# Mutating a nanobody against LolD

The starting design was a 122-residue nanobody modelled against LolD, the ATP-binding protein of a bacterial lipoprotein-releasing system. All structures and outcomes here are computational predictions, untested by experiment.

Target sequence: MVVARLREVSHTIADRVLFDRLSLEVAAGESVAVMGPSGTGKTTLLSVLLGLVRPESGLVEVAGRDLSSMGASARARHRAGHVGMVFQFGELLPELSAMENVMLAAMLAGRRRGPSRDDARKLLAALGIEDVGVPAGAMSGGERQRVAIARAVINRPRLVLADEPTGALDAANRDHVAELLHALPRQWSCGVVVVTHDEKVAWGADRVVTFAGGRLAGVS

Starting nanobody: QVQLVESGGGLVQAGGSLRLSCAASGLDFSDYGMGWFRQAPGKEREFVAAINTSGFALYADSVKGRFTISRDNSKNTQYLQMNSLKPEDTAVYYCAAMENRFSPNLDSYEYWGQGTQVTVSS

Residues are numbered sequentially along each chain, without antibody-specific numbering. The binder's Ala50, Asn52, Phe56 and Leu58 in CDR2, and Met98 and Pro104 in CDR3, gathered around the target's helical Trp203. Binder Phe102 lay against target residues 179, 182, 183 and 204, while framework Lys64 formed a salt bridge with target Glu199.

Each variant was made from, and compared with, the best design so far, called the incumbent. Mutations always refer to the binder.

## P104V

In CDR3, Pro104 rested against the target's Trp203. Replacing it with valine appeared to impair predicted binding. The variant could not be placed reliably on the target, perhaps because this version of the loop depended on proline's rigidity. The starting design remained the incumbent.

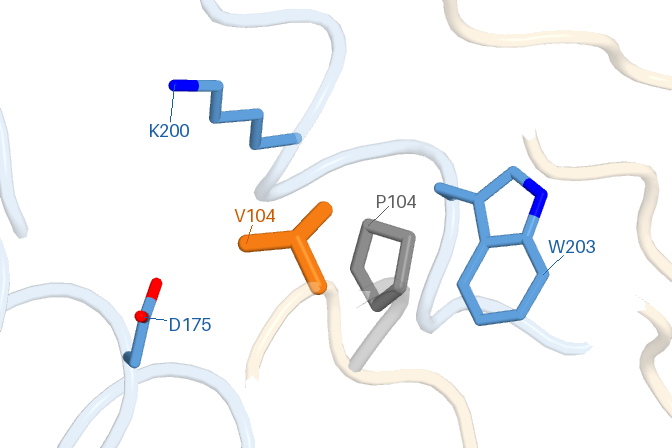
P104V near target Asp175, Lys200 and Trp203, with the old side chain gray, the new one orange and target residues blue. Each close-up shows one of several predicted models, with close polar atoms joined by dashes; the discussion ignores those that don't recur across predictions.

## I51V, F56Y, S103G and P104L

Binder Phe56 filled a largely hydrophobic patch formed by the target's Met35, Glu199, Ala202, Trp203, Val208 and Val219. Pro104 leaned on target Trp203, which Ile51 and Ser103 only grazed.

For predicted binding, these mutations were detrimental, and they were discarded. No dependable pose emerged. Tyrosine's hydroxyl may have suited the patch poorly, or glycine and leucine may have loosened CDR3.

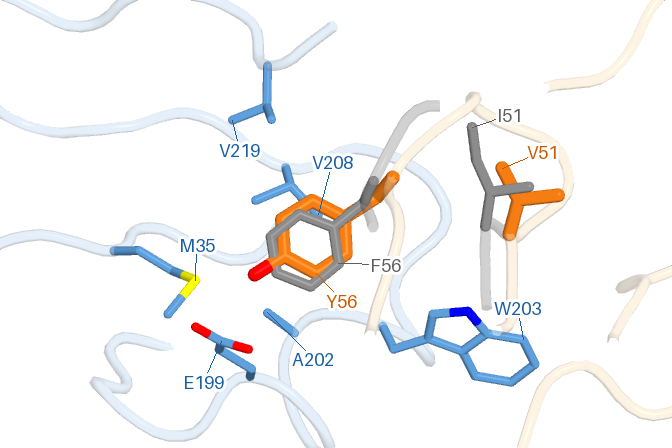
F56Y and I51V, with target Met35, Trp203, Val208 and Val219.

## G33A, T53R, G55N and F102L

Gly33 in CDR1 and Thr53 in CDR2 had no stable target contacts. Gly55 brushed target Val219, and Phe102 lay against target Glu179, His182, Ala183 and Gly204.

This set was predicted to help binding and became the incumbent. Ala33 brought a methyl group against target Trp203, and Arg53 formed a salt bridge with target Asp206, despite nearing the positive Arg186. Asn55 stayed peripheral, Leu102 retained only target Glu179, and Ser103 reached target Asp175. The added packing and charge pairing plausibly explained the gain, although no mutation was tested alone.

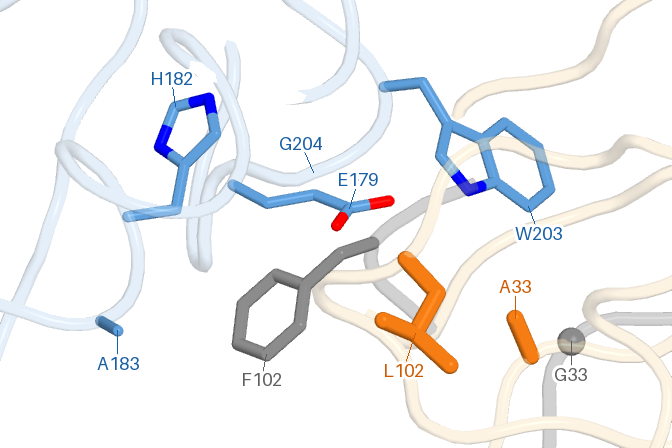
F102L and G33A, with target Glu179, His182, Ala183 and Trp203.

## N100R, R101P and Y109F

Within CDR3, Asn100 lightly touched target Trp203, Ala205 and Asp206. Arg101 by now only skimmed target Glu179, His182, Ala183 and Gly204, and Tyr109 had no lasting contact.

In terms of predicted binding, the variant improved on the incumbent and replaced it. Pro101 settled against target Trp203, and Arg100 lay along target Arg186 despite their like charges. Phe109 remained out of steady contact. Binder Phe56 gained a backbone hydrogen bond to target Trp203, while Ser103 left target Asp175. Proline may have both stiffened the loop and covered more of the indole ring.

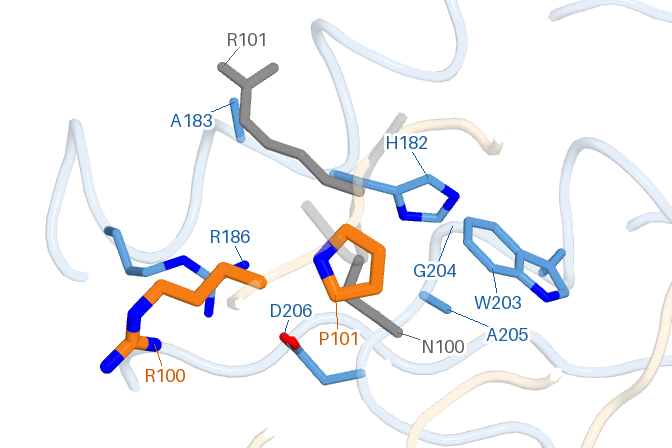
R101P and N100R, with target Arg186, Trp203 and Asp206.

## A33L, I51L and S54H

Binder Ala33 sat against target Trp203, Ile51 grazed it, and Ser54 shared a backbone hydrogen bond with target Ser220.

Swapping in these residues gave a much weaker predicted binder, and the incumbent stood. The model found no convincing arrangement. Leucine may have been too large for the space alanine occupied, but the other mutations could also have contributed.

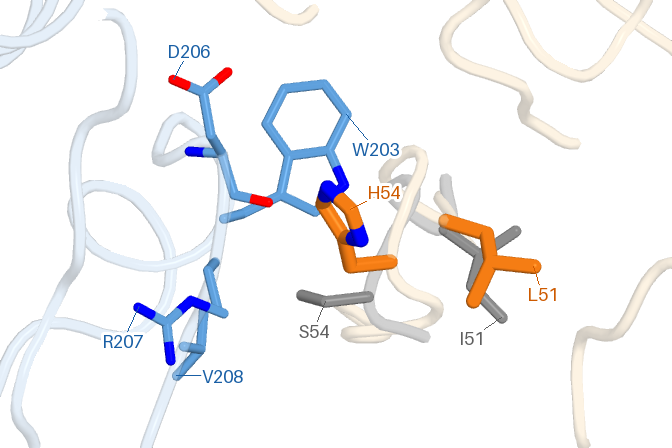
S54H and I51L, with target Trp203, Asp206, Arg207 and Val208.

## S54E, N55A, S103N and P104L

In CDR2, Ser54 made its backbone bond to target Ser220, and Asn55 brushed target Val219 and Ser220. In CDR3, Ser103 hydrogen-bonded to target Glu179, and Pro104 met target Trp203.

Against the incumbent, this variant was computed to be worse and was dropped. Glu54 rested on target Arg207 without the earlier backbone bond, and Ala55 remained marginal. Asn103 and Leu104 kept their predecessors' partners, and Pro101 gained target Gly204. However, Phe56 lost its backbone bond to target Trp203, and Leu102 left target His182 and Ala183, suggesting that both loops were seated less well.

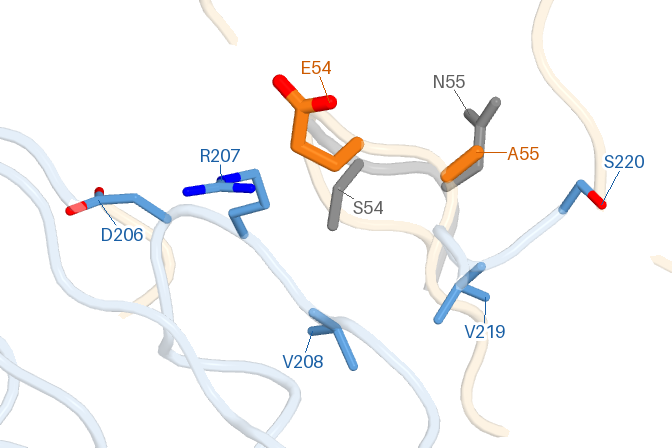
S54E and N55A, with target Arg207, Val219 and Ser220.

## A33W, L58F, R100H and S103D

Binder Ala33 contacted target Trp203, and Leu58 spanned target Glu199, Lys200 and Trp203. Arg100 lay beside target Arg186, while Ser103 hydrogen-bonded to target Glu179.

These mutations appeared to impair predicted binding severely and were not kept. No reliable complex was obtained. The larger rings at 33 and 58 may have crowded the target's tryptophan, and Asp103 may have been repelled by its Glu179.

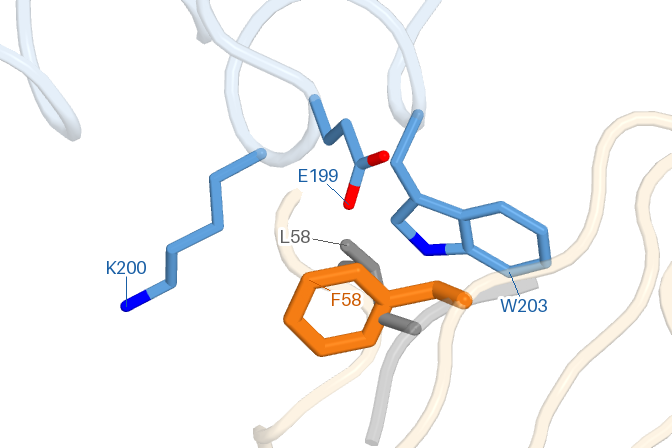
L58F, with target Glu199, Lys200 and Trp203.

## N105K

Asn105 in CDR3 made only glancing contact with the target's Glu179. For predicted binding, lysine here was highly beneficial, and the variant became the incumbent.

Lys105 formed a salt bridge with that glutamate, its long, positive side chain apparently closing a gap that neutral asparagine could not. Binder Ala50 also gained a backbone hydrogen bond to target Trp203, and Arg100 a salt bridge with target Asp206. The gain belonged to this single mutation, and probably reflected better seating of the whole interface as well as the new charge pair.

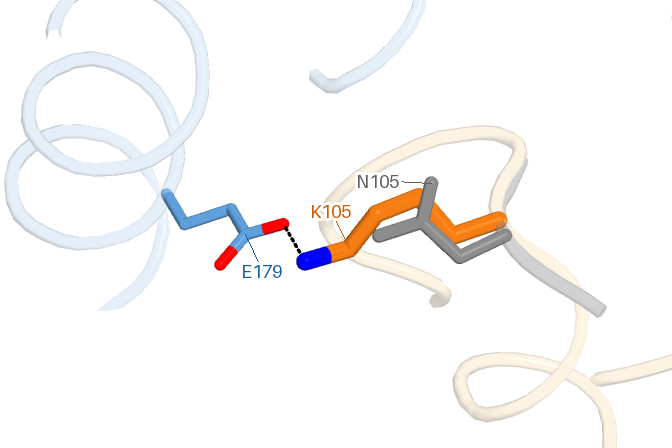
N105K, with target Glu179.

## A57P, P104V and S108E

Ala57 in CDR2 grazed target Trp203. In CDR3, Pro104 now contacted both target Lys200 and Trp203, while Ser108 had no steady partner.

The combination left predicted binding essentially unchanged, so the incumbent stayed. Pro57 and Glu108 were as uninvolved as their predecessors. Val104 kept target Trp203 but lost Lys200, and binder Ser54 gained target Arg207. The mutations apparently spared the interactions that mattered most.

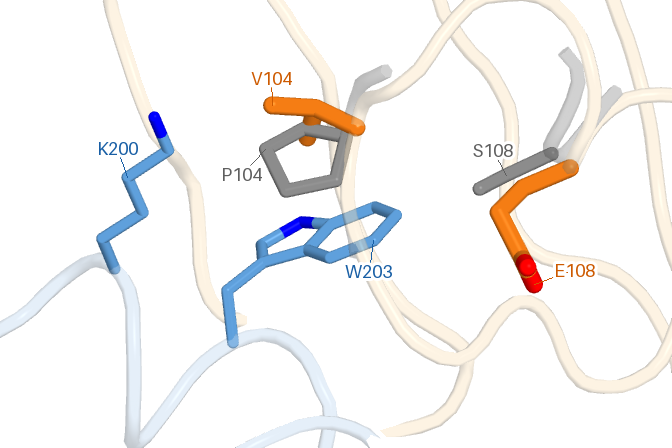
P104V and S108E, with target Lys200 and Trp203.

## S54R, F56W, L58Q and R100N

Binder Ser54 now hydrogen-bonded to the backbone of target Val208. Phe56 occupied the hydrophobic patch, Leu58 covered target Glu199, Lys200 and Trp203, and Arg100 lay against target Arg186 while pairing with Asp206.

In modelled binding, this was a large step backward, and the variant was rejected. Its position on the target was uncertain. Extra bulk at 54 and 56, polarity at 58 and an uncharged residue at 100 were all plausible causes.

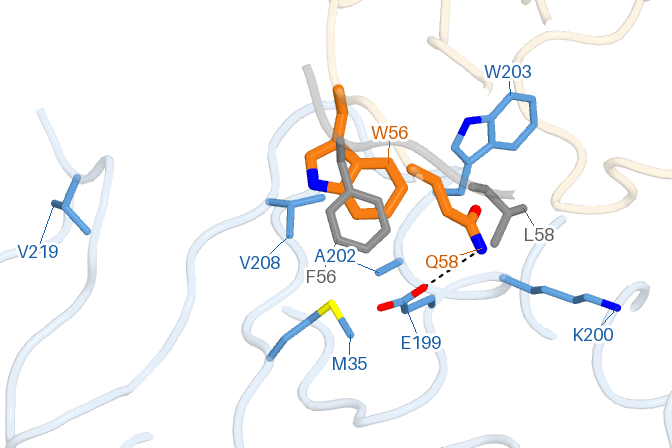
F56W and L58Q, with target Met35, Glu199, Lys200, Trp203 and Val208.

## A33R, R53Y, N55L and P104G

Binder Ala33 touched target Trp203, Arg53 paired with target Asp206, Asn55 brushed target Val219, and Pro104 rested on target Lys200 and Trp203.

With these swaps, the nanobody was expected to bind far more weakly, and the incumbent was retained. Arg33 nevertheless kept target Trp203, hydrogen-bonded to the backbone of Gly204 and Ala205, and formed a salt bridge with Asp206. Tyr53 merely leaned on that aspartate, Leu55 met target Ser220, and Gly104 made little contact.

Elsewhere, binder Ser54 and Leu106 gained packing, but Ala50 and Phe56 lost their backbone bonds to target Trp203, and Arg100 no longer lay against target Arg186. The new contacts seemingly came at the expense of the central fit.

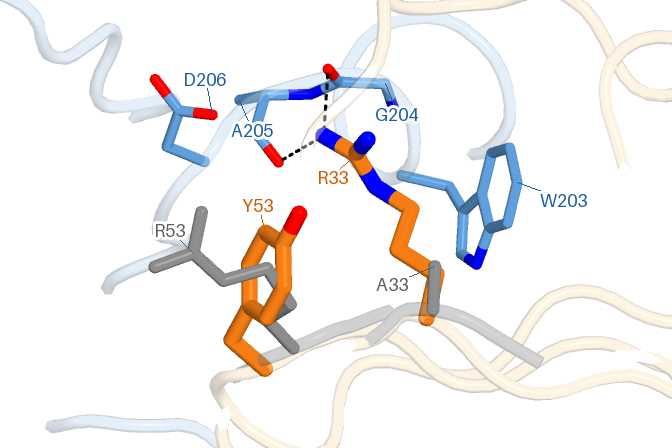
A33R and R53Y, with target Trp203, Gly204, Ala205 and Asp206.

## L106E

Leu106 in CDR3 had no persistent target contact. Glutamate here was computed to be far worse than the incumbent and was not adopted.

Glu106 made no steady contact either. Although binder Met98 gained target Trp203, Arg100 lost its salt bridge to target Asp206, Pro104 left target Lys200, and Phe109 lost a contact it had acquired with target Trp203. The effect was probably indirect: leucine may have supported the loop's shape in a way that a charged side chain could not.

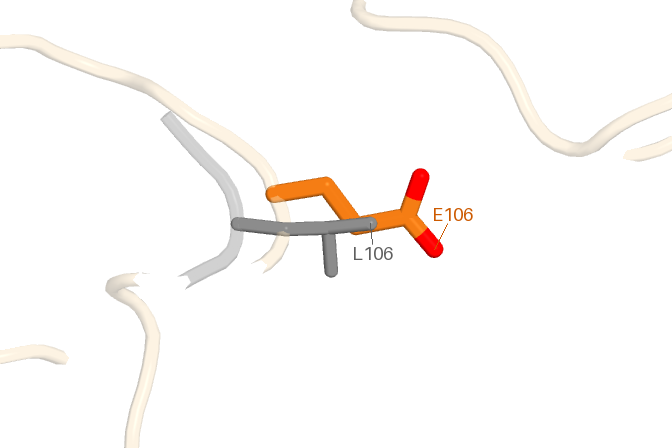
L106E, with no target residue close enough to be drawn.

## P104V in the Lys105 background

The incumbent's Pro104 lay against target Lys200 and Trp203. Valine, introduced alone, appeared to have no real effect on predicted binding and was not carried forward.

Val104 retained only target Trp203, and Ser54 again gained target Arg207. The same mutation had hurt the starting design, so the intervening changes, perhaps Pro101 or Lys105, may have made the loop less dependent on this proline.

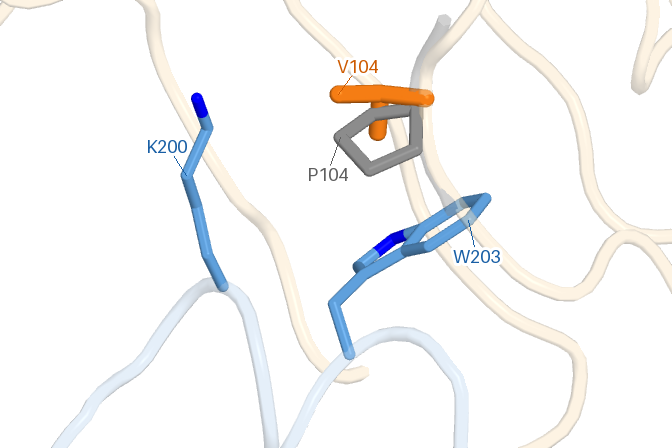
P104V, with target Lys200 and Trp203.

## A50I, N52Y and F56V

These CDR2 positions all contacted target Trp203. Ala50 and Phe56 bonded to it through their backbones, Phe56 also filled the hydrophobic patch, and Asn52 hydrogen-bonded to the backbone of target Trp203 and Ala205.

For predicted binding, the mutations were strongly detrimental, leaving the incumbent in place. No trustworthy pose resulted. Isoleucine and tyrosine may have crowded the tryptophan and disrupted the hydrogen bonds, while valine probably underfilled the patch.

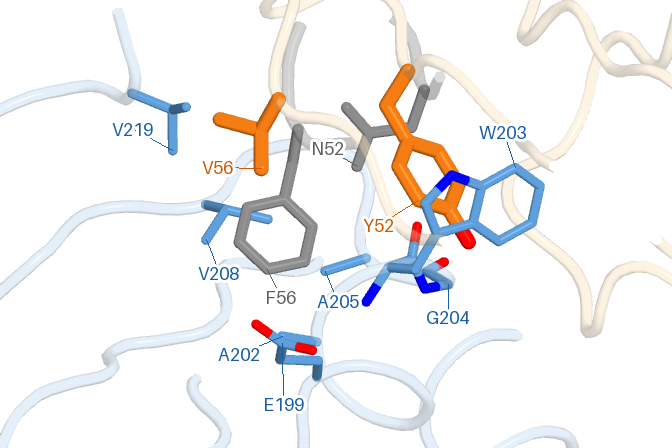
F56V and N52Y, with the variant overlaid on the earlier design's pose beside target Trp203, Ala205, Val208 and Val219.

## The design carrying G33A, T53R, G55N, N100R, R101P, F102L, N105K and Y109F

The best design overall combined these mutations. It was predicted to bind far better than the start, with a confidently modelled interface.

Final nanobody: QVQLVESGGGLVQAGGSLRLSCAASGLDFSDYAMGWFRQAPGKEREFVAAINRSNFALYADSVKGRFTISRDNSKNTQYLQMNSLKPEDTAVYYCAAMERPLSPKLDSFEYWGQGTQVTVSS

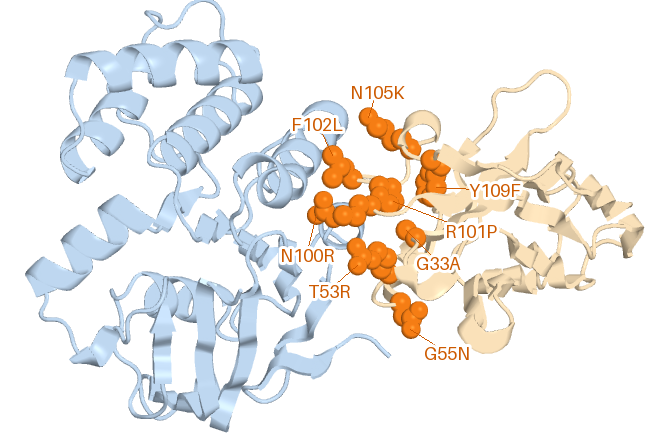
The final complex, with the target pale blue, the binder pale orange and side chains that differ from the start as orange spheres.

## What the predictions favored

The predictions favored a close enclosure of the target's Trp203: small alanines at binder positions 33 and 50, hydrogen-bonding Asn52, and nonpolar Leu58, Pro101, Pro104 and Phe109. Valine could substitute at 104 in the improved design. Binder Phe56 suited the adjoining hydrophobic patch, and Ser54 bonded to the target's backbone nearby.

Around this core, they favored positive side chains facing the target's acids: Lys105 with Glu179, Arg53 and Arg100 with Asp206, and Lys64 with Glu199. Lys105 had the clearest individual support, with binder Leu102 and Ser103 also contacting target Glu179.

The predictions argued against enlarging positions 33, 50, 52 or 54, or replacing Phe56 or Leu58, although those changes were only tried in combinations. Glutamate at 106 was unfavorable on its own, so even a residue without steady target contact needed care.